A methionine on one helix of BolA, a protein from Pseudomonadota, marks the site studied here. Beside it lie a valine, a histidine, a glutamine and a tyrosine, with a strand and loops nearby. The binder is a nanobody with three binding loops, CDR1, CDR2 and CDR3. Nothing has been tested at the bench: all structures and effects on binding are computed.

Target: MSVQSTIENKLNEALKPAFLEVVNESHQHAGHAHGSTDSHFKAVIVSSAFDGVGMVARHQHVYKILAEMMNNPIHALVLKTYTAEEWQKQQG

Starting binder: QVQLVESGGGLVQAGGSLRLSCAASGRTFGIYFMGWFRQAPGKEREFVAVVLWSTGDTDYAHSVKGRFTISRDNAKNTVYLQMNSLKPEDTAVYYCAVIELNYGGLLFDYWGQGTQVTVSS

This is the structural model for those sequences.
Amino acid sequence: MSVQSTIENKLNEALKPAFLEVVNESHQHAGHAHGSTDSHFKAVIVSSAFDGVGMVARHQHVYKILAEMMNNPIHALVLKTYTAEEWQKQQG
Amino acid sequence: QVQLVESGGGLVQAGGSLRLSCAASGRTFGIYFMGWFRQAPGKEREFVAVVLWSTGDTDYAHSVKGRFTISRDNAKNTVYLQMNSLKPEDTAVYYCAVIELNYGGLLFDYWGQGTQVTVSS
């Protein structure tokens, strides 16, 4: 199972998101010693688990879900977290 | 070790404005969140505002949204809190805080000494 699929499975199980996009951005860092394969990811997460939850607590929660994968192999993780209401406002 | 230096507190009349600043010095790479909390006499410390260092994304307590604006200067490892339309209930000691990323989670690692804000009616 790929690193991306493992991230997706863990987030789906824990947060049951209405929308989830995980992007492997490691190719943008391929010329660096520590950024070659499966090292850099971005995740957009829309979940009711974030209702009434501030941004710090949302990020703490996601990092806890993915704790075993940090530095094994994830070097960098960029998060965008939304409630359904927040996501709707962003879509227009 | 990170050291936090707050400034800009004081006495202001209701409806007025103040601008707080907080500079992080020492070991300052690796900031994940930086922001502000406050504590009024006899009350629990409460969240005010935070910025996500990597993206500039911000979040605010409901009670200050629309009146307070957090901003950052990445080159100086500094955050600012612009406080407009101040109310007597904003009276508190305001604390600067930093979270660094660690492998097991995100914890507020460093706190400033606090700066007093007093809003008179």

Residues are numbered sequentially along each chain, without an antibody numbering scheme. Each trial mutates the best design so far, called the parent sequence. Mutations come in pairs, so an outcome belongs to both together.

## Trial 1: Phe33 and Val50

The binder's Phe33 (CDR1) rests against target Met55, Val56 and His59, and its Val50 (CDR2) also meets Val56. Do Phe33→Trp and Val50→Glu improve recognition of the target?

Prediction: No, recognition is far worse. No reliable complex emerges. Tryptophan may crowd the helix, and glutamate would put a charge against a nonpolar valine.

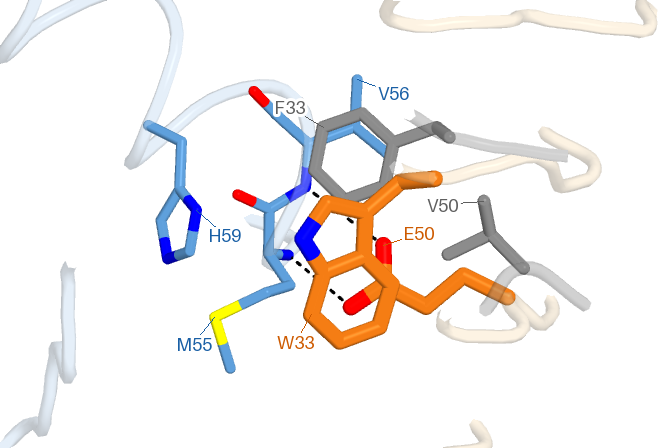
Phe33→Trp and Val50→Glu by target Met55, Val56 and His59, with old side chains gray, new ones orange and target residues blue. In every panel, a dashed line is a polar contact in that particular model; only those that persist from model to model count as bonds in the text.

## Trial 2: Ile99 and Leu106

In CDR3, Ile99 grazes target Val56, while Leu106 lies against target His59 and Gln60, its backbone hydrogen-bonded to Gln60. Do Ile99→Pro and Leu106→Tyr strengthen binding?

Prediction: No, binding gets much weaker. The binder's placement becomes uncertain. Proline could bend the loop, or tyrosine may not fit the leucine's space.

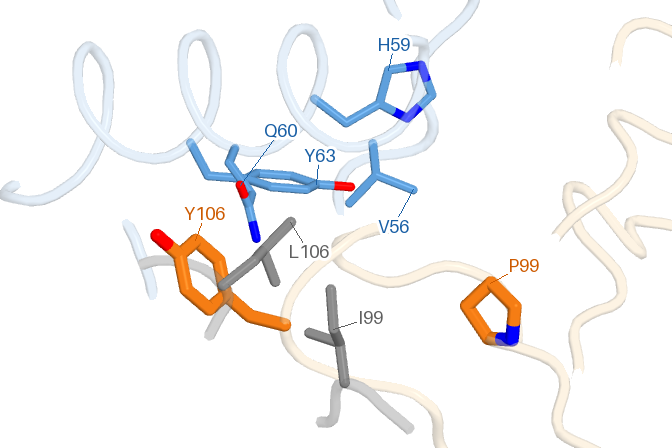
Leu106→Tyr and Ile99→Pro by target Val56, His59, Gln60 and Tyr63.

## Trial 3: Asn102 and Tyr103

In CDR3, Asn102 has no stable contact, and Tyr103 leans on target Asn71. Were the binder to carry Asn102→Asp and Tyr103→Gly, how would it fare?

Prediction: Likely on par with the parent sequence. Asp102 stays free, Gly103 only brushes Asn71, and binder Tyr32 loses its hydrogen bond to target Tyr63. The ring at 103 seems dispensable in this design.

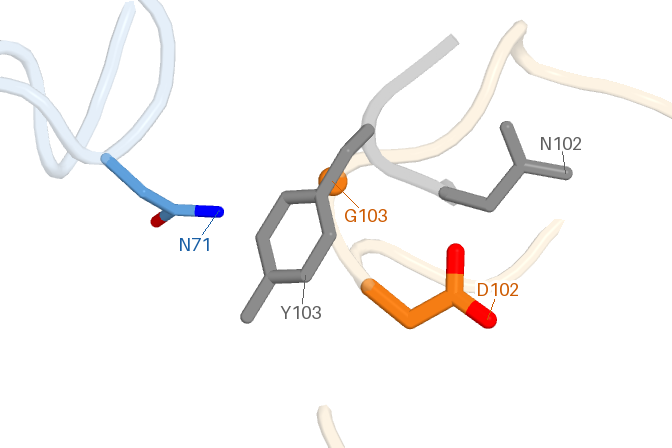
Tyr103→Gly and Asn102→Asp near target Asn71.

## Trial 4: Phe33 and Asp59

Binder Phe33 covers target Met55, Val56 and His59. Binder Asp59 (CDR2) touches Met55 and hydrogen-bonds to its backbone. Do Phe33→Ser and Asp59→Glu improve recognition?

Prediction: No, recognition worsens sharply. No convincing pose remains. Serine probably leaves the nonpolar patch uncovered, and the longer glutamate may miss the backbone.

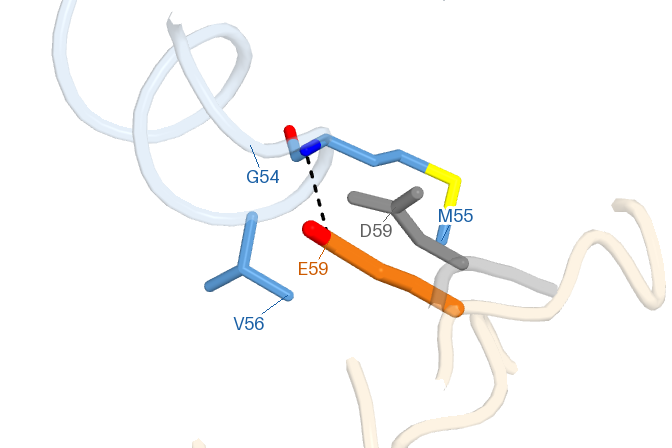
Asp59→Glu by target Gly54, Met55 and Val56.

## Trial 5: Phe33 and Asp57

Binder Phe33 sits on the target helix, while Asp57 (CDR2) forms a salt bridge with target Lys80. Do Phe33→His and Asp57→Pro strengthen binding?

Prediction: No, binding is far weaker. The complex cannot be modelled reliably. Histidine offers a smaller, more polar ring, and proline removes the charge and may distort CDR2.

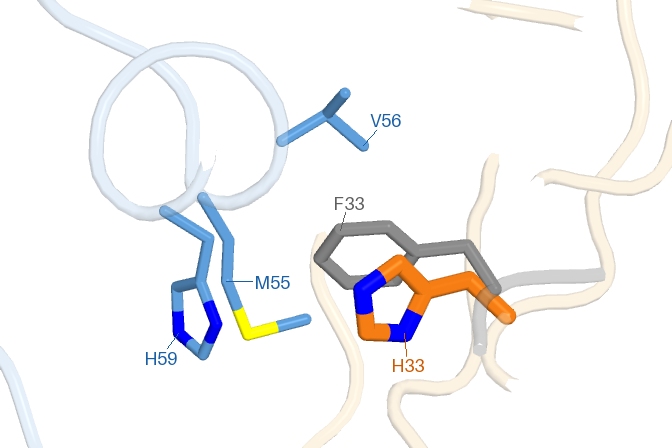
Phe33→His, laid onto the parent's pose, by target Met55, Val56 and His59.

## Trial 6: Leu52 and Asp59

In CDR2, Leu52 nestles against target Met55 and His59, and Asp59 bonds to the Met55 backbone. How would a binder with Leu52→Asp and Asp59→Leu fare?

Prediction: Likely far worse than the parent sequence. It finds no dependable pose. The exchange plausibly buries a charge beside methionine, while leucine's side chain cannot accept a hydrogen bond.

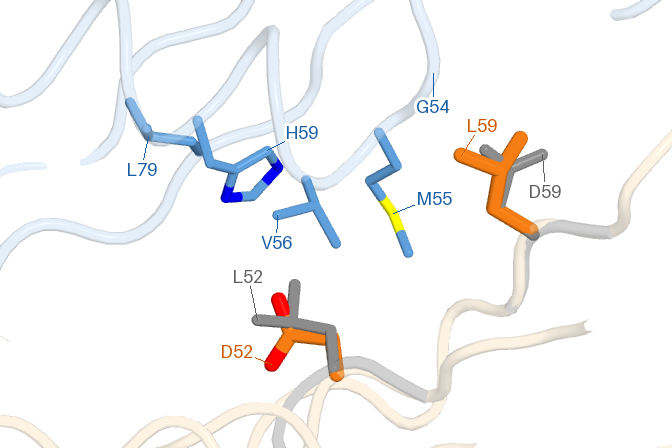
Leu52→Asp and Asp59→Leu, laid onto the parent's pose, by target Met55, Val56 and His59.

## Trial 7: Tyr32 and Thr55

Binder Tyr32 (CDR1) lies against target His59 and Tyr63 and hydrogen-bonds to both. Binder Thr55 (CDR2) skims target Val78 and Lys80. Do Tyr32→Trp and Thr55→Ser improve recognition?

Prediction: No, recognition falls steeply. The docking is left in doubt. Tryptophan is the likelier cause, since it changes the ring's shape and removes the hydroxyl.

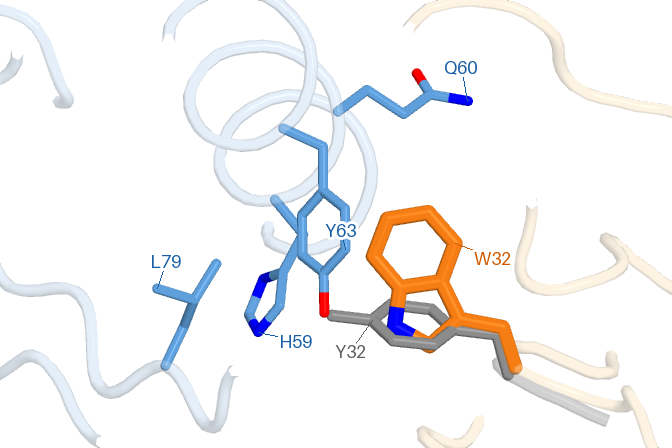
Tyr32→Trp by target His59, Gln60, Tyr63 and Leu79.

## Trial 8: Leu52 and Leu101

Binder Leu52 contacts target Met55 and His59, and Leu101 (CDR3) rests on target Tyr63. Do Leu52→Phe and Leu101→Phe strengthen binding?

Prediction: No, binding weakens greatly. No credible pose appears. Both positions stay nonpolar, so the trouble may be fitting a rigid ring where a leucine sat.

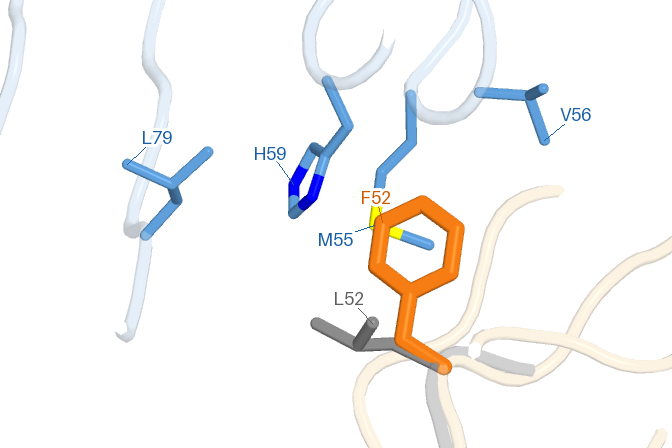
Leu52→Phe, laid onto the parent's pose, by target Met55, Val56, His59 and Leu79.

## Trial 9: Asp57 and Asp59

Binder Asp57 pairs with target Lys80, and binder Asp59 with the target's Met55 backbone. Were the binder to carry Asp57→Tyr and Asp59→Tyr, how would it fare?

Prediction: Likely level with the parent sequence, in a shifted pose. Both polar links go; Tyr57 has no lasting contact, but Tyr59 lies against Met55. Binder Phe37 and Ile99 now press on target Val56, and Leu106 reaches target Lys64. These gains may offset the lost links, which also include binder Tyr32, Leu52 and Tyr103 to target Tyr63, His59 and Asn71, respectively.

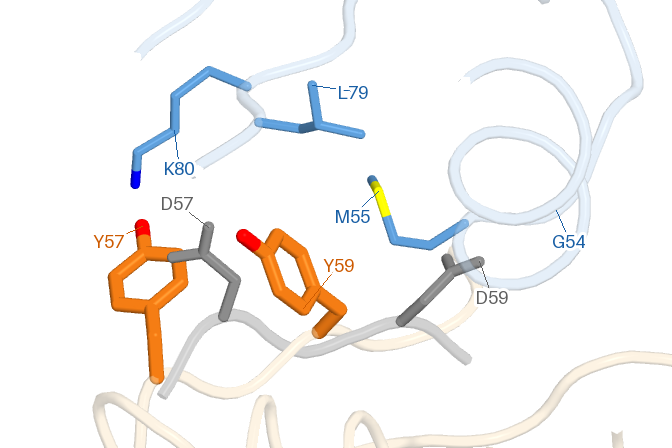
Asp59→Tyr and Asp57→Tyr by target Gly54, Met55, Leu79 and Lys80.

## Trial 10: Ser54 and Gly105

Neither binder Ser54 (CDR2) nor Gly105 (CDR3) touches the target consistently. Do Ser54→Ile and Gly105→Asn improve recognition?

Prediction: Yes, recognition improves, and this becomes the parent sequence. Ile54 meets target Val78, Asn105 brushes target Gln60, and binder Tyr103 gains target His75. The added nonpolar contact may help, although the Lys80 salt bridge goes, as do binder Tyr32's hydrogen bond and Leu101's close packing with target Tyr63.

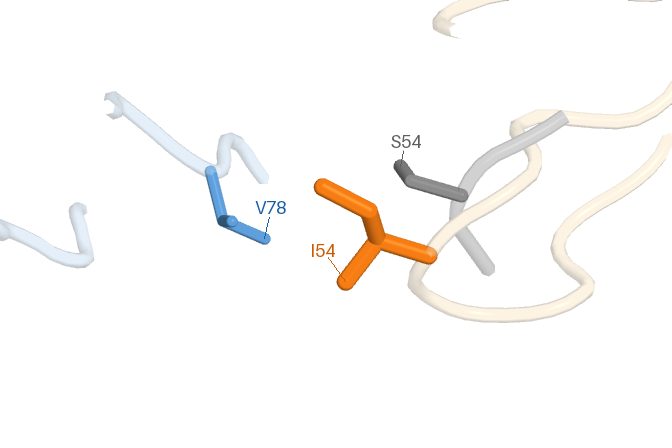
Ser54→Ile beside target Val78.

## Trial 11: Phe33 and Leu52

Binder Phe33 and Leu52 share target Met55 and His59, with Phe33 also reaching Val56. Do Phe33→Lys and Leu52→Met strengthen binding?

Prediction: No, binding gets much weaker. The binder has no trustworthy placement. Methionine is a mild substitution, so lysine's charge on the nonpolar patch is the stronger suspect.

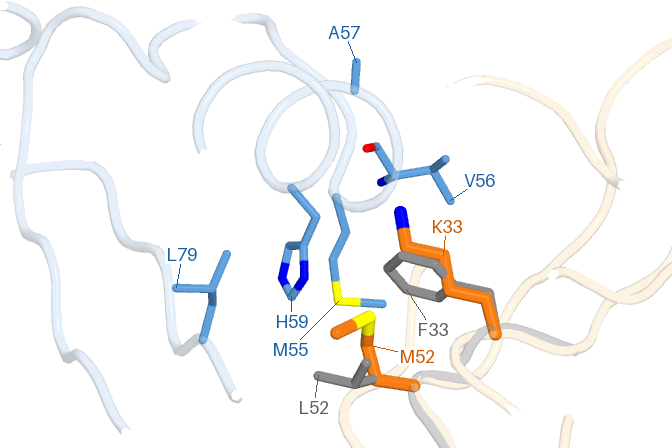
Phe33→Lys and Leu52→Met, laid onto the parent's pose, by target Met55, Val56 and His59.

## Trial 12: Leu101 and Asp109

In CDR3, Leu101 now only grazes target Tyr63, and Asp109 has no stable contact. How would a binder with Leu101→Glu and Asp109→Lys fare?

Prediction: Likely better than the parent sequence, which it replaces. Glu101 lightly touches target His75 and Ala76, Lys109 stays off the target, and binder Asp57 regains its salt bridge to Lys80. The new charges may reshape CDR3, but their own contacts do not explain the gain.

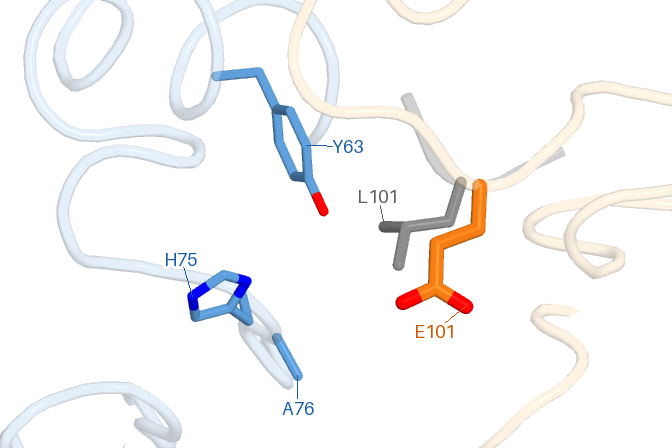
Leu101→Glu by target Tyr63, His75 and Ala76.

## Trial 13: Phe33 and Ile99

Binder Phe33 covers target Met55, Val56 and His59, and Ile99 just reaches Val56. Do Phe33→Tyr and Ile99→Leu improve recognition?

Prediction: No, recognition is far worse. These modest changes leave no reliable complex. There may be no room for a hydroxyl at 33, though altered branching at 99 could also matter.

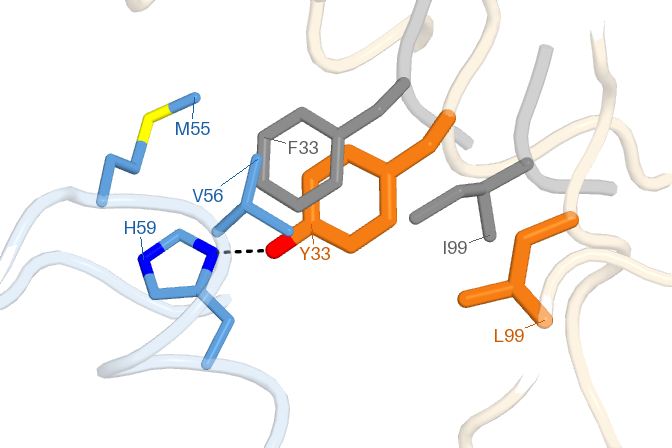
Phe33→Tyr and Ile99→Leu by target Met55, Val56 and His59.

## Trial 14: Tyr32 and Val50

Binder Tyr32 contacts target His59 and Tyr63, hydrogen-bonding to the histidine, and Val50 meets target Val56. Do Tyr32→Leu and Val50→Phe strengthen binding?

Prediction: No, binding weakens drastically. The pose becomes uncertain. Leucine gives up both ring and hydroxyl, while phenylalanine probably overfills the valine's space.

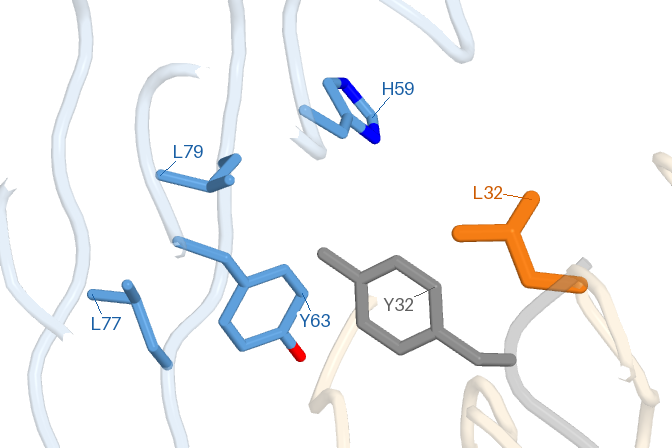
Tyr32→Leu by target His59, Tyr63, Leu77 and Leu79.

## Trial 15: Ile54 and Tyr103

Binder Ile54 now touches target Val78 only lightly, while Tyr103 lies against target Met70, Asn71 and His75. Were the binder to carry Ile54→Val and Tyr103→Phe, how would it fare?

Prediction: Likely on par with the parent sequence. Val54 still skims Val78, and Phe103 keeps Asn71 and His75 but loses Met70. Both positions seem to tolerate a little trimming.

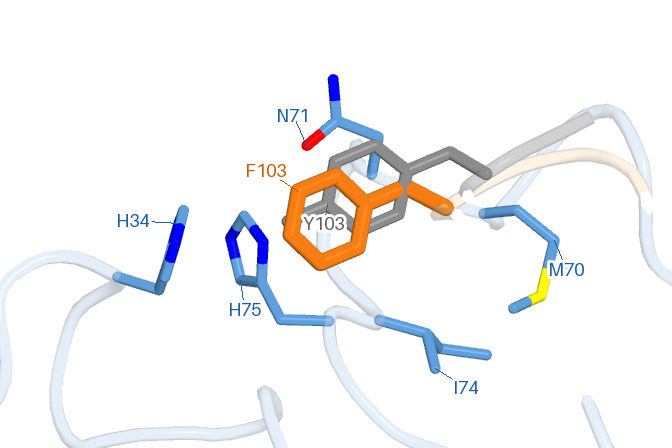
Tyr103→Phe by target Met70, Asn71, Ile74 and His75.

## Trial 16: Gly30 and Asn102

Binder Gly30 (CDR1) makes no lasting contact, and Asn102 brushes target Tyr63. Do Gly30→Ser and Asn102→Thr improve recognition?

Prediction: Yes, recognition improves, giving a new parent sequence. Ser30 remains off the target, and Thr102 still only grazes Tyr63. These contacts offer no explanation; the mutations may steady the loops, since serine and threonine allow fewer backbone shapes than the residues they replace.

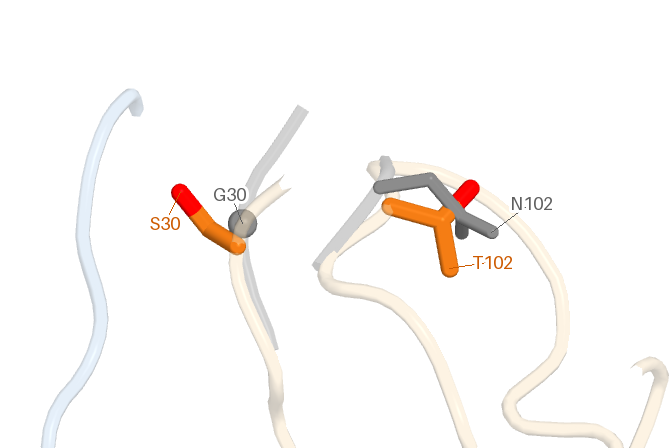
Asn102→Thr and Gly30→Ser, with no target residue close enough to draw.

## Trial 17: Val50 and Tyr103

Binder Val50 meets target Val56. Binder Tyr103 rests on target Met70, Asn71 and His75, now with a hydrogen bond to His75. Do Val50→Leu and Tyr103→His strengthen binding?

Prediction: No, binding is far weaker. No dependable pose is found. Position 103 has accepted glycine and phenylalanine, so suspicion falls on the larger side chain at 50.

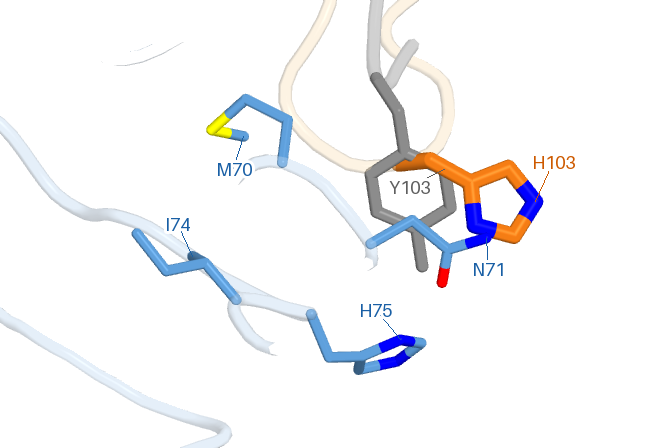
Tyr103→His, laid onto the parent's pose, by target Met70, Asn71, Ile74 and His75.

## Trial 18: Phe33 and Leu52

Binder Phe33 and Leu52 together cover target Met55, Val56 and His59. How would a binder with Phe33→Ile and Leu52→Arg fare?

Prediction: Likely far worse than the parent sequence. The complex cannot be placed with confidence. Isoleucine lacks the ring's flat face, and arginine brings bulk and charge to what seems a snug site.

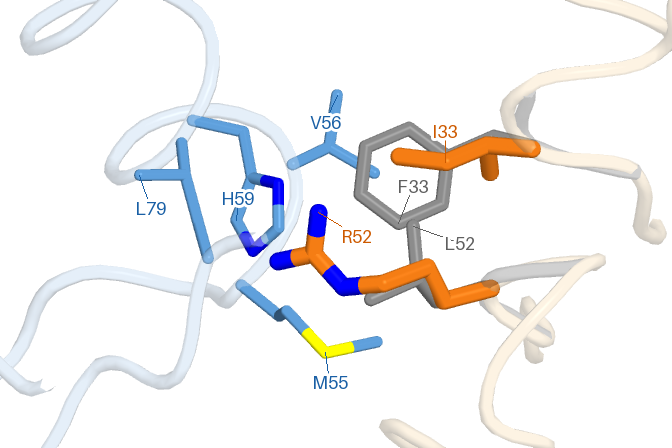
Leu52→Arg and Phe33→Ile, laid onto the parent's pose, by target Met55, Val56, His59 and Leu79.

## Trial 19: Thr58 and Asp59

In CDR2, Thr58 skims target Met55, and Asp59 hydrogen-bonds to that residue's backbone. Do Thr58→Asp and Asp59→Pro improve recognition?

Prediction: No, recognition worsens greatly. No convincing pose survives. Proline may distort the binder's backbone, and the aspartate, moved one place along, probably cannot restore the bond.

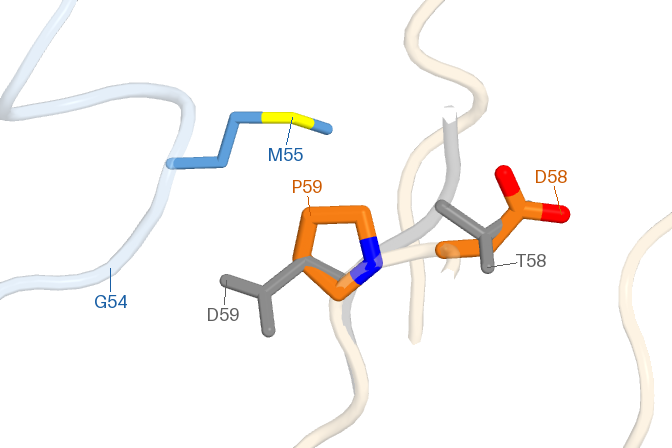
Asp59→Pro and Thr58→Asp, laid onto the parent's pose, by target Gly54 and Met55.

## What the target wants

The best design comes from trial 16 and carries Gly30→Ser, Ser54→Ile, Leu101→Glu, Asn102→Thr, Gly105→Asn and Asp109→Lys. It is predicted to bind far better than the starting binder, with a confidently modelled interface.

Final binder: QVQLVESGGGLVQAGGSLRLSCAASGRTFSIYFMGWFRQAPGKEREFVAVVLWITGDTDYAHSVKGRFTISRDNAKNTVYLQMNSLKPEDTAVYYCAVIEETYGNLLFKYWGQGTQVTVSS

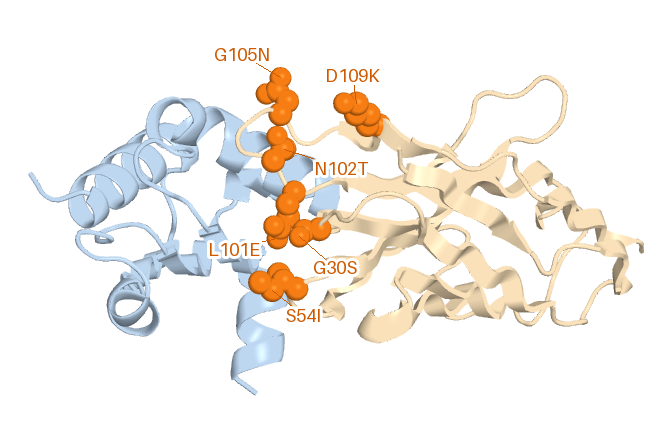
The final complex, with the target pale blue, the binder pale orange and the changed side chains as orange spheres.

The predictions favor a closely fitted, largely nonpolar cover for target Met55, Val56 and His59: a plain aromatic ring at binder position 33, a small valine at 50 and a leucine at 52. Binder Tyr32 supplies a ring against target His59 and Tyr63 and a hydrogen bond to His59. Leu106 spans target His59, Gln60 and Tyr63, and Phe108 adds contact with Val56. Every trial altering 32, 33, 50, 52 or 106 is predicted to be far worse, though always alongside a second mutation.

Around this core, binder Asp59 suits the target's Met55 backbone and Asp57 suits Lys80, although a pair of tyrosines does about as well in a shifted pose. Tyr103 reaches target Met70, Asn71 and His75 but tolerates some change.

The predicted gains all come from loop positions with little or no prior contact. The predictions therefore favor varying that rim, while avoiding charge, extra bulk or lost packing in the core, and prolines beside it.